The target is a DUF3139 domain-containing protein from Eubacteriales, and the sequence used here may be a single domain of it. The binding site spans the face of several strands, a neighbouring helix and the adjoining loops. The binder is a nanobody (VHH) of 121 residues, numbered sequentially along the chain and not by an antibody scheme.

Target sequence: MKGDAVKKYWKRIMVGVTFLVIAWTALKPEYRVVFQLRSSGRDYTETMVCVVVKHVWLKKQLDKTADEVVREHRRINYDTPTNEITLIFYRSMKDFDNGIGWKQYTYRADGNEVELIAEDSWP

Starting binder: QVQLVESGGRLVQTGGSLRLSCAASGDTSRIVIMGWFRQAPGKEREFVAAIFVRGGRAYYADSVAGRFTISRDNAKNTVALQMNSLKPEDTAIYYCAAFVRTDDGGLSPYWGQGTQVTVSS

Predicted complex (target, then binder):
């Protein structure tokens, strides 16, 4: 009796853990850069990056995603640095296609330093 | 698949105004964004202004914000760039661009031939 109950209990636990792992991986925040524009002045380069997110609902998730996008953008584009990066977040590809933004983050990039200098709800 | 034809570039004096126009033809149903880029001699092509075709939201480079206005004309696949308070630094070949949705979910650019804008002192 006890041996069978323990096996049944562990089986239910393992099924539950497996489901949670599958849900975690399927609901993990994701992003995709879908468009970007670069403009250079004499001493100043700005880049606008349009990003569609998936499974991002909370402010903290978006803040973390924004930092990751900027870090990855600077890593990929290390040989063409920019002084200012503006991220425009969209909740879906459909929203992007219709120009319906969600949030905008502006970062100043200067050498090794990257600083969030503005956040706006997309008007 | 998409053809773009710019017009309106000419010589103007500092402080003057000029309106550029761009007409898109061909398979225009998947155009998401239209815009203007410019290239001065010896410089890289730079972004000037862009507009979402469906929502009409516009974006501008800092160097032209407040002086230039991008708009859609009455025809759906035509955009215009109104350039006011022109400076010699605005001298460039201005290119129309259309960004078209591809099957993989990205955007692919199409370019016009360019129209010369020259701003004299």
């Amino acid at each position: 009796m006890k041996g069978d109950a323990v096996k049944k209990y562990w089986k239910r636990i393992m099924v539950g853990v497996t489901f949670l792992v599958i849900a975690w991986t399927a609901l993990k925040p994701e992003y995709r850069v879908v468009f970007q524009l670069r403009s250079s002045g004499r001493d100043y380069t700005e880049t606008m990056v349009c990003v569609v997110v998936k499974h991002v609902w909370l402010k903290k998730q978006l803040d973390k995603t924004a930092d990751e996008v900027v870090r990855e953008h600077r890593r990929i584009n290390y040989d063409t640095p920019t002084n200012e990066i503006t991220l425009i977040f969209y909740r879906s590809m459909k929203d992007f296609d219709n120009g319906i933004g969600w949030k905008q983050y502006t970062y100043r990039a200067d050498g090794n330093e990257v600083e969030l200098i503005a956040e706006d709800s997309w008007p | 698949q998409v053809q773009l034809v710019e017009s309106g570039g000419r010589l103007v004096q500092t402080g003057g105004s000029l309106r550029l126009s761009c007409a898109a033809s061909g398979d225009t149903s998947r155009i998401v964004i239209m815009g203007w880029f410019r290239q001065a001699p010896g410089k890289e092509r730079e972004f000037v202004a862009a507009i979402f075709v469906r929502g009409g939201r516009a974006y501008y480079a800092d160097s032209v914000a407040g002086r230039f206005t991008i708009s859609r004309d009455n025809a759906k696949n035509t955009v215009a760039l109104q350039m006011n308070s022109l400076k010699p630094e605005d001298t460039a070949i201005y290119y129309c661009a259309a960004f078209v949705r591809t099957d993989d979910g990205g955007l692919s650019p199409y370019w016009g031939q360019g129209t010369q804008v020259t701003v004299s002192s």

All structures and outcomes described here are computed predictions, and none comes from an experiment. Each mutant is made from, and compared with, the current lead, meaning the best design up to that point. Swaps always refer to binder residues.

R57D replaces a CDR2 arginine that lies against the target's W122. Once this swap is made, the binder is predicted to grip the target far more loosely than the current lead does. The aspartate hydrogen-bonds to W122, but the pose shifts, breaking the backbone hydrogen bond from binder F47 to target R38 and the hydrogen bond from binder Y59 to target Y90. The new bond probably cannot pay for the disturbance elsewhere. The starting design stays the lead.

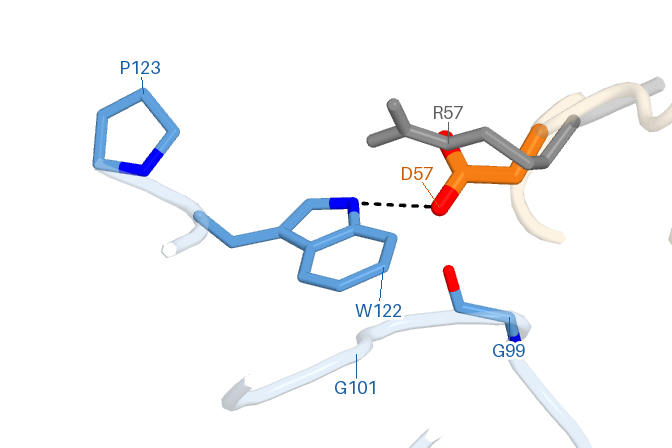
R57D near target G99, G101, W122 and P123, with the old side chain in gray, the new one in orange and the target's residues in blue. In every panel, a dashed line is a polar contact in that particular model; only those that persist from model to model count as bonds in the text.

R101S removes a CDR3 arginine that rests on target M93 and forms a salt bridge with target D97. In comparison to the current lead, this mutant shows a large loss of predicted affinity. It has no reliable modelled pose, so its contacts cannot be described. Serine is short and uncharged, and the likely cost is losing both the charge pairing and the packing against the target's helix. R101 is kept.

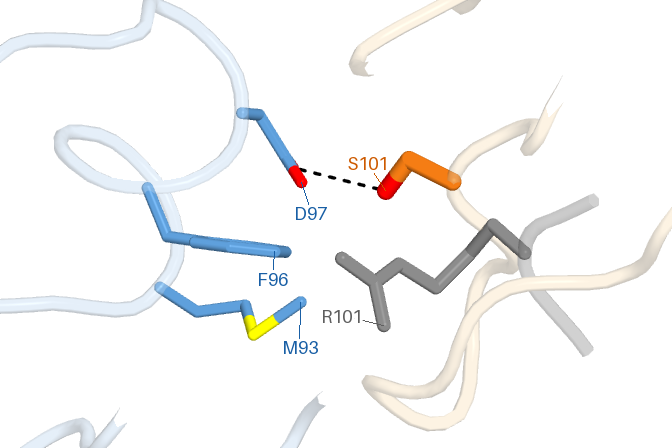
R101S beside target M93, F96 and D97.

G55P changes a CDR2 glycine that only grazes target N98. The predicted result for binding is a regression from the current lead. Proline meets target N98 and G99, yet the hydrogen bonds from binder F47 to target R38 and from binder Y59 to target Y90 both disappear. Its ring restricts the backbone, which may force the loop into a shape that seats the rest of the binder less well. The swap is dropped.

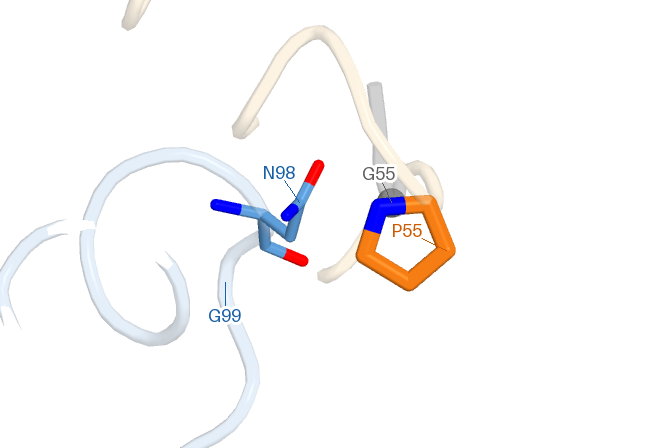
G55P beside target N98 and G99.

F99V alters a CDR3 phenylalanine that packs against target F35. This one counts as a loser for predicted binding. Valine still reaches F35, but the same hydrogen bonds to target R38 and Y90 are lost. A small branched side chain probably covers the target's ring less fully than another aromatic ring does. F99 stays.

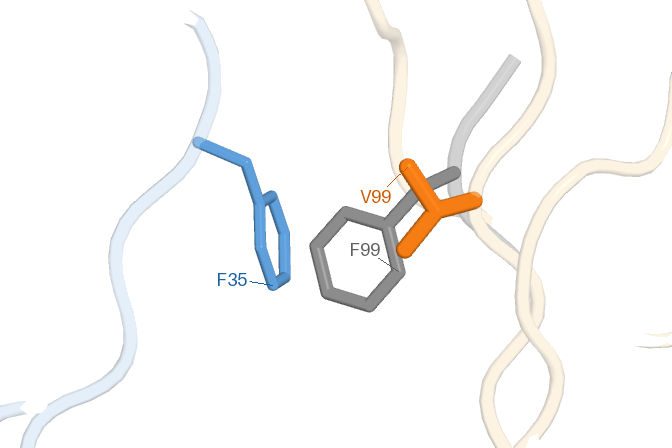
F99V against target F35.

R54K and Y59H come together in CDR2. R54 touches target N98, while Y59 lies on target M48, I88 and W122 and hydrogen-bonds to target Y90. With both swaps made, the binder is expected to hold the target more tightly than the current lead does.

K54 keeps the contact with N98. H59 keeps M48 and W122 but gives up I88 and the bond to Y90, and the binder's framework E46 now touches target S40. The smaller ring may let the binder settle differently, though the contacts offer no clear explanation and neither swap can be credited alone. This double mutant becomes the lead.

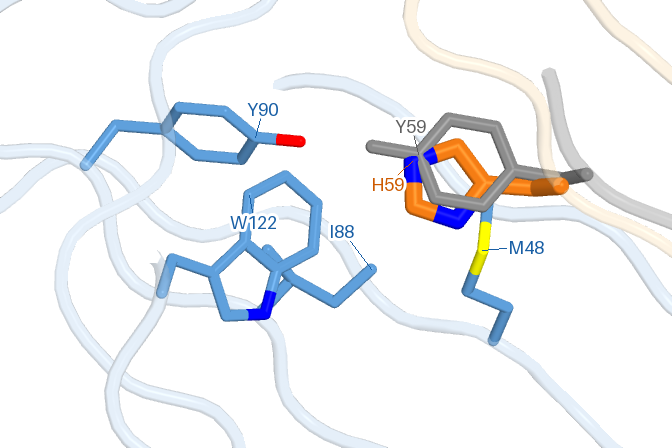
Y59H among target M48, I88, Y90 and W122.

F52Y adds a hydroxyl to a CDR2 ring that sits on target F96 and G99. Relative to the current lead, the mutant loses predicted affinity. Tyrosine keeps that packing and adds a hydrogen bond to target Y90, while binder E46 comes away from target S40. A hydroxyl must shed water to enter an interface, and here the new bond may not repay that cost or the adjustment needed to fit it. F52 is retained.

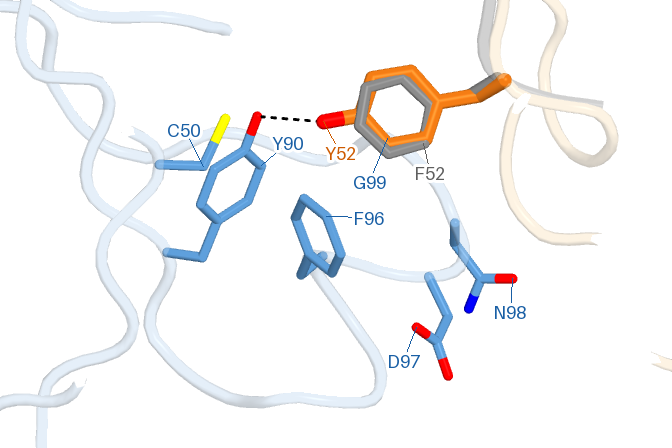
F52Y surrounded by target C50, Y90, F96, D97, N98 and G99.

G55R returns to the glycine that brushes target N98. Modelled binding is an improvement on the current lead. The arginine lies along target N98 and I100, although binder K54 lets go of N98 and binder E46 loses target S40. Like proline, arginine adds contact with this part of the target, but it leaves the backbone freer and has a long, flexible side chain, which may explain their different outcomes. R55 is carried forward.

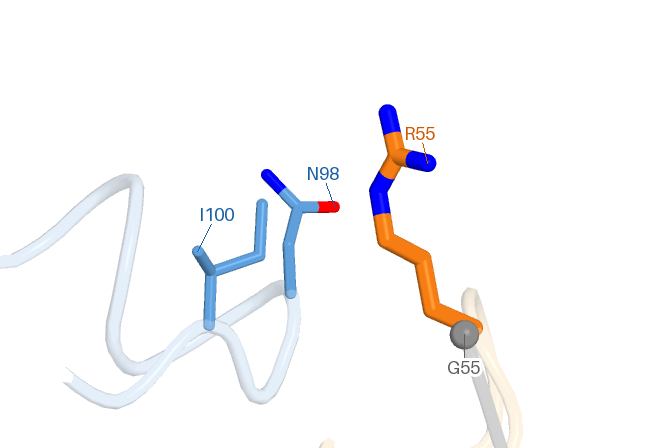
G55R alongside target N98 and I100.

A50W changes a CDR2 alanine that makes only marginal contact with target L37. The prediction makes this swap a winner for binding the target. Tryptophan spreads across target F35, L37, M48 and C50, and binder F47 gains packing against target R38, E46 and M48. The likely reason is that alanine leaves a hydrophobic patch on the strands uncovered, and the broad indole ring fills the space above it. W50 joins the lead.

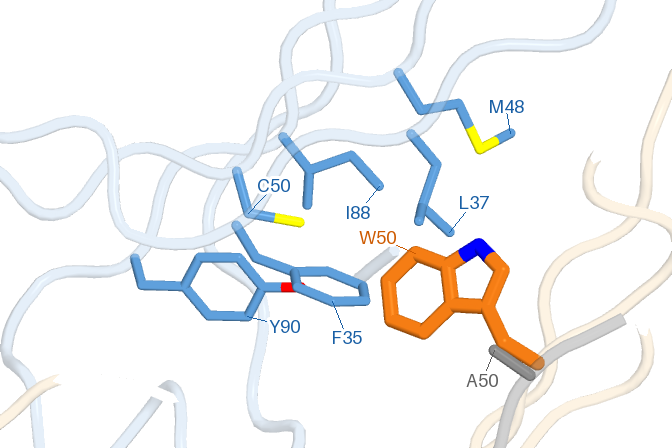
A50W facing target F35, L37, M48, C50, I88 and Y90.

D104G removes a CDR3 aspartate at the very edge of contact with target R32. Once it is made, the binder is predicted to grip about as tightly as the current lead does. Glycine is just as peripheral. Although an aspartate and an arginine could attract each other, this pair seems too loosely associated to matter. The lead keeps D104.

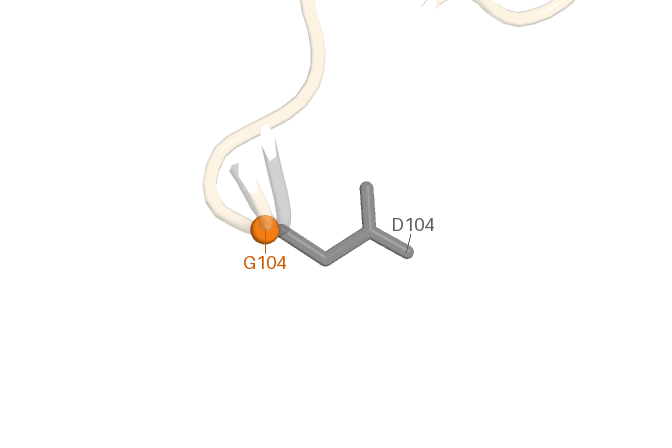
D104G, with no target residue close enough to be drawn.

I33F and F99I exchange aliphatic and aromatic side chains between CDR1 and CDR3. I33 touches target F35 and F96, and F99 touches target F35. Compared with the current lead, the double mutant shows a large drop in computed affinity.

Both new residues keep the old partners, and binder R57 picks up target W122. However, binder E46 loses its hydrogen bond and packing with target S39, and binder F47 loses its backbone bond to target R38. The shapes around F35 are probably not interchangeable. The result agrees with F99V, but the blame cannot be divided between the two swaps, and neither is kept.

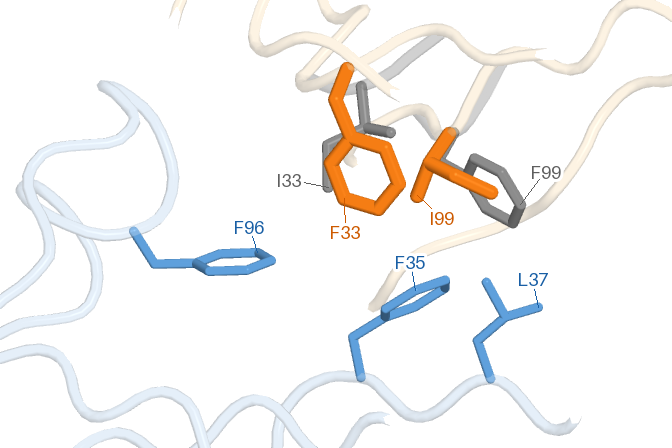
I33F and F99I around target F35, L37 and F96.

L107M changes a CDR3 leucine that also rests on target F35 and F96. Predicted binding is essentially unchanged from the current lead. Methionine touches the same rings and is similar in size and hydrophobicity, so it probably fills the space equally well. L107 remains.

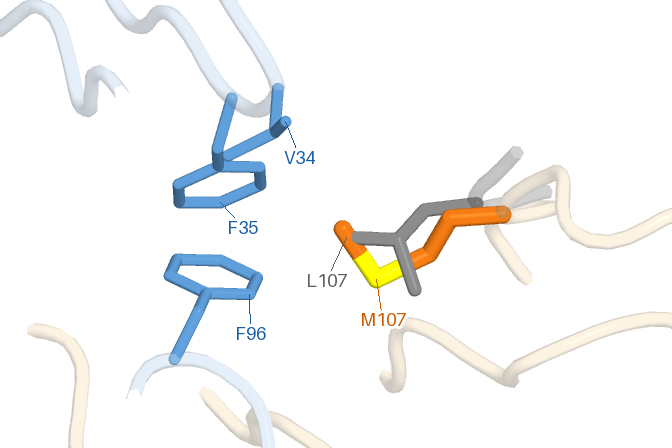
L107M near target V34, F35 and F96.

F52V replaces the CDR2 phenylalanine, which in the current lead contacts target Y90, F96 and G99. This mutant comes out a loser for modelled binding. Valine touches target N98 and G99 but reaches neither aromatic residue. Binder K54 also loses target N98, and binder H59 loses target I88. Taken with F52Y, this suggests a spot that suits a full aromatic ring without a polar tip. The lead is unchanged.

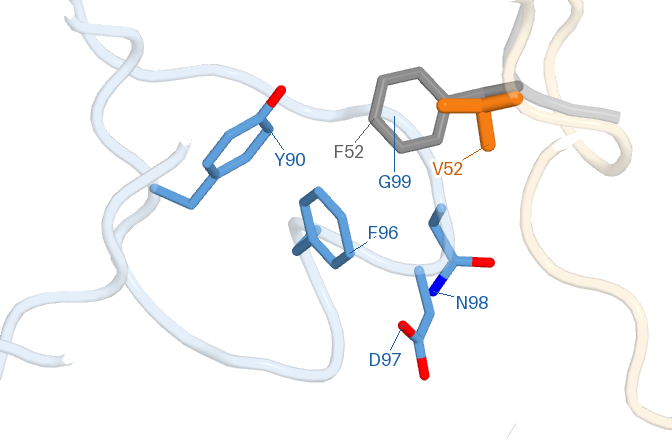
F52V near target Y90, F96, D97, N98 and G99.

F99Y puts a hydroxyl on the CDR3 ring that meets target F35. With this swap, the binder is expected to hold the target about as firmly as the current lead does. Tyrosine preserves the packing on F35, so the ring appears to be what matters, and a hydroxyl is tolerated here as it is not at binder position 52. With nothing gained, F99 stays.

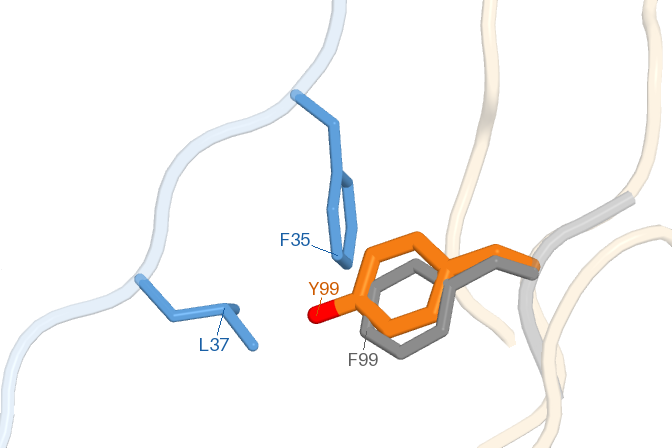
F99Y beside target F35 and L37.

R57T is paired with L107M. In the current lead, R57 lies against target P123, and L107 against target F35 and F96. In comparison to that lead, the mutant shows no real change in predicted affinity.

Threonine trades the P123 contact for a hydrogen bond to the backbone of target G99. Methionine keeps the leucine's partners, and binder K54 gains a hydrogen bond to target N98. Since L107M is neutral alone, R57T is probably close to neutral too, which implies that position 57 does not need a positive charge. Neither swap is adopted.

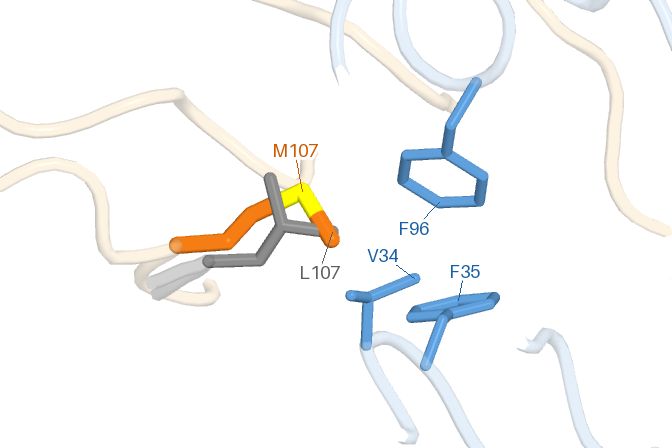
L107M, from the double mutant, near target V34, F35 and F96.

F99N places a small amide where phenylalanine packs on target F35. The computed outcome for binding is a large regression from the current lead. Asparagine still touches F35, and binder R57 and H59 both gain target W122, but binder E46 loses its hold on target S39 and binder F47 its backbone bond to target R38. A small polar group is likely a poor partner for F35, consistent with only aromatic residues holding up at this position. The swap is discarded.

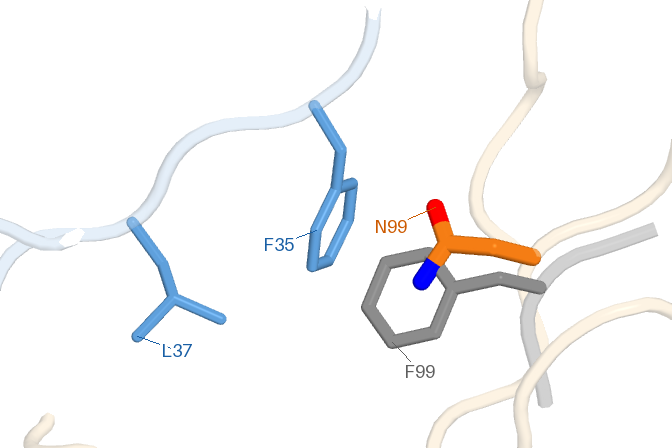
F99N beside target F35 and L37.

R57Y replaces the CDR2 arginine resting on target P123. The prediction rates it a heavy loser for binding the target. Tyrosine packs on target W122 and P123, and binder H59 also gains W122, but H59 leaves target I88 and binder F47 leaves target E46. The rigid ring may draw the binder toward the end of the target chain at the expense of packing on the strands. Aspartate also fares badly here while threonine is tolerated, so bulk alone does not explain this position. R57 stays.

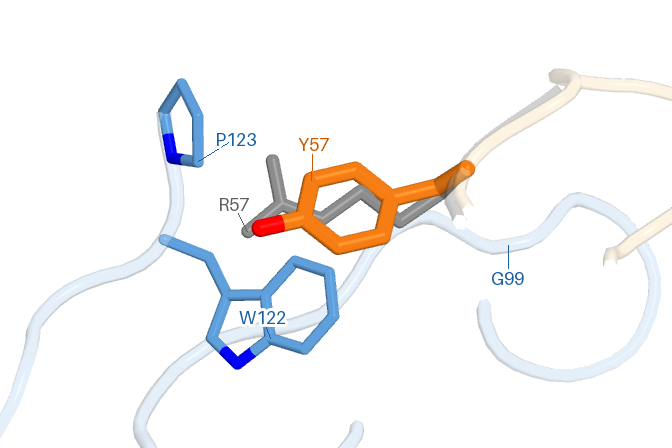
R57Y near target G99, W122 and P123.

The best design overall carries A50W, R54K, G55R and Y59H, all in CDR2. It is predicted to bind far better than the starting design, and its interface is modelled with confidence. In this complex, binder R55 hydrogen-bonds to the backbone of target G99.

Final binder: QVQLVESGGRLVQTGGSLRLSCAASGDTSRIVIMGWFRQAPGKEREFVAWIFVKRGRAHYADSVAGRFTISRDNAKNTVALQMNSLKPEDTAIYYCAAFVRTDDGGLSPYWGQGTQVTVSS

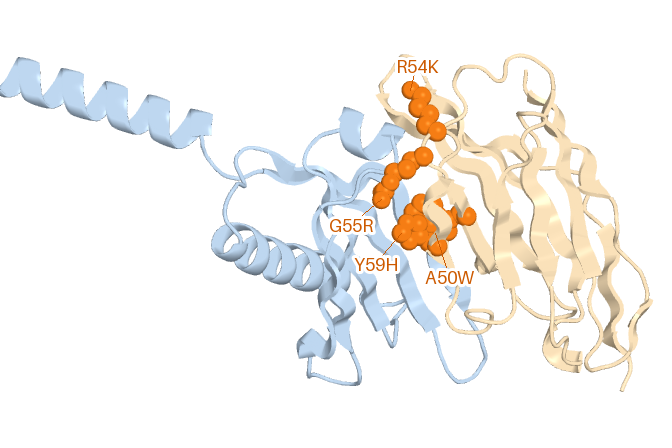
The whole final complex, with the target in pale blue, the binder in pale orange and the side chains that differ from the start as orange spheres.

The predictions favor a binder that covers the target's hydrophobic strand face and nearby F96. That means tryptophan at binder position 50 over target F35, L37, M48 and C50, phenylalanine at 52 against target Y90 and F96, and phenylalanine or tyrosine at 99 against target F35. Binder I33 and either leucine or methionine at 107 complete this core.

Around the core, they favor arginine at 101 to pair with target D97, arginine at 55 by the target's N98 to I100 stretch, and K54 with H59, supported only as a pair. Position 57 accepts arginine and apparently threonine, while 104 seems to matter little. The backbone bond from binder F47 to target R38 is worth preserving, since several mutants with weaker predicted binding lose it.

The predictions argue against small or non-aromatic residues at 52 and 99, tyrosine at 52, proline at 55, aspartate or tyrosine at 57, serine at 101, and the I33F and F99I combination. On this target, an added hydrogen bond or contact is not enough to raise predicted affinity when it unsettles the rest of the interface.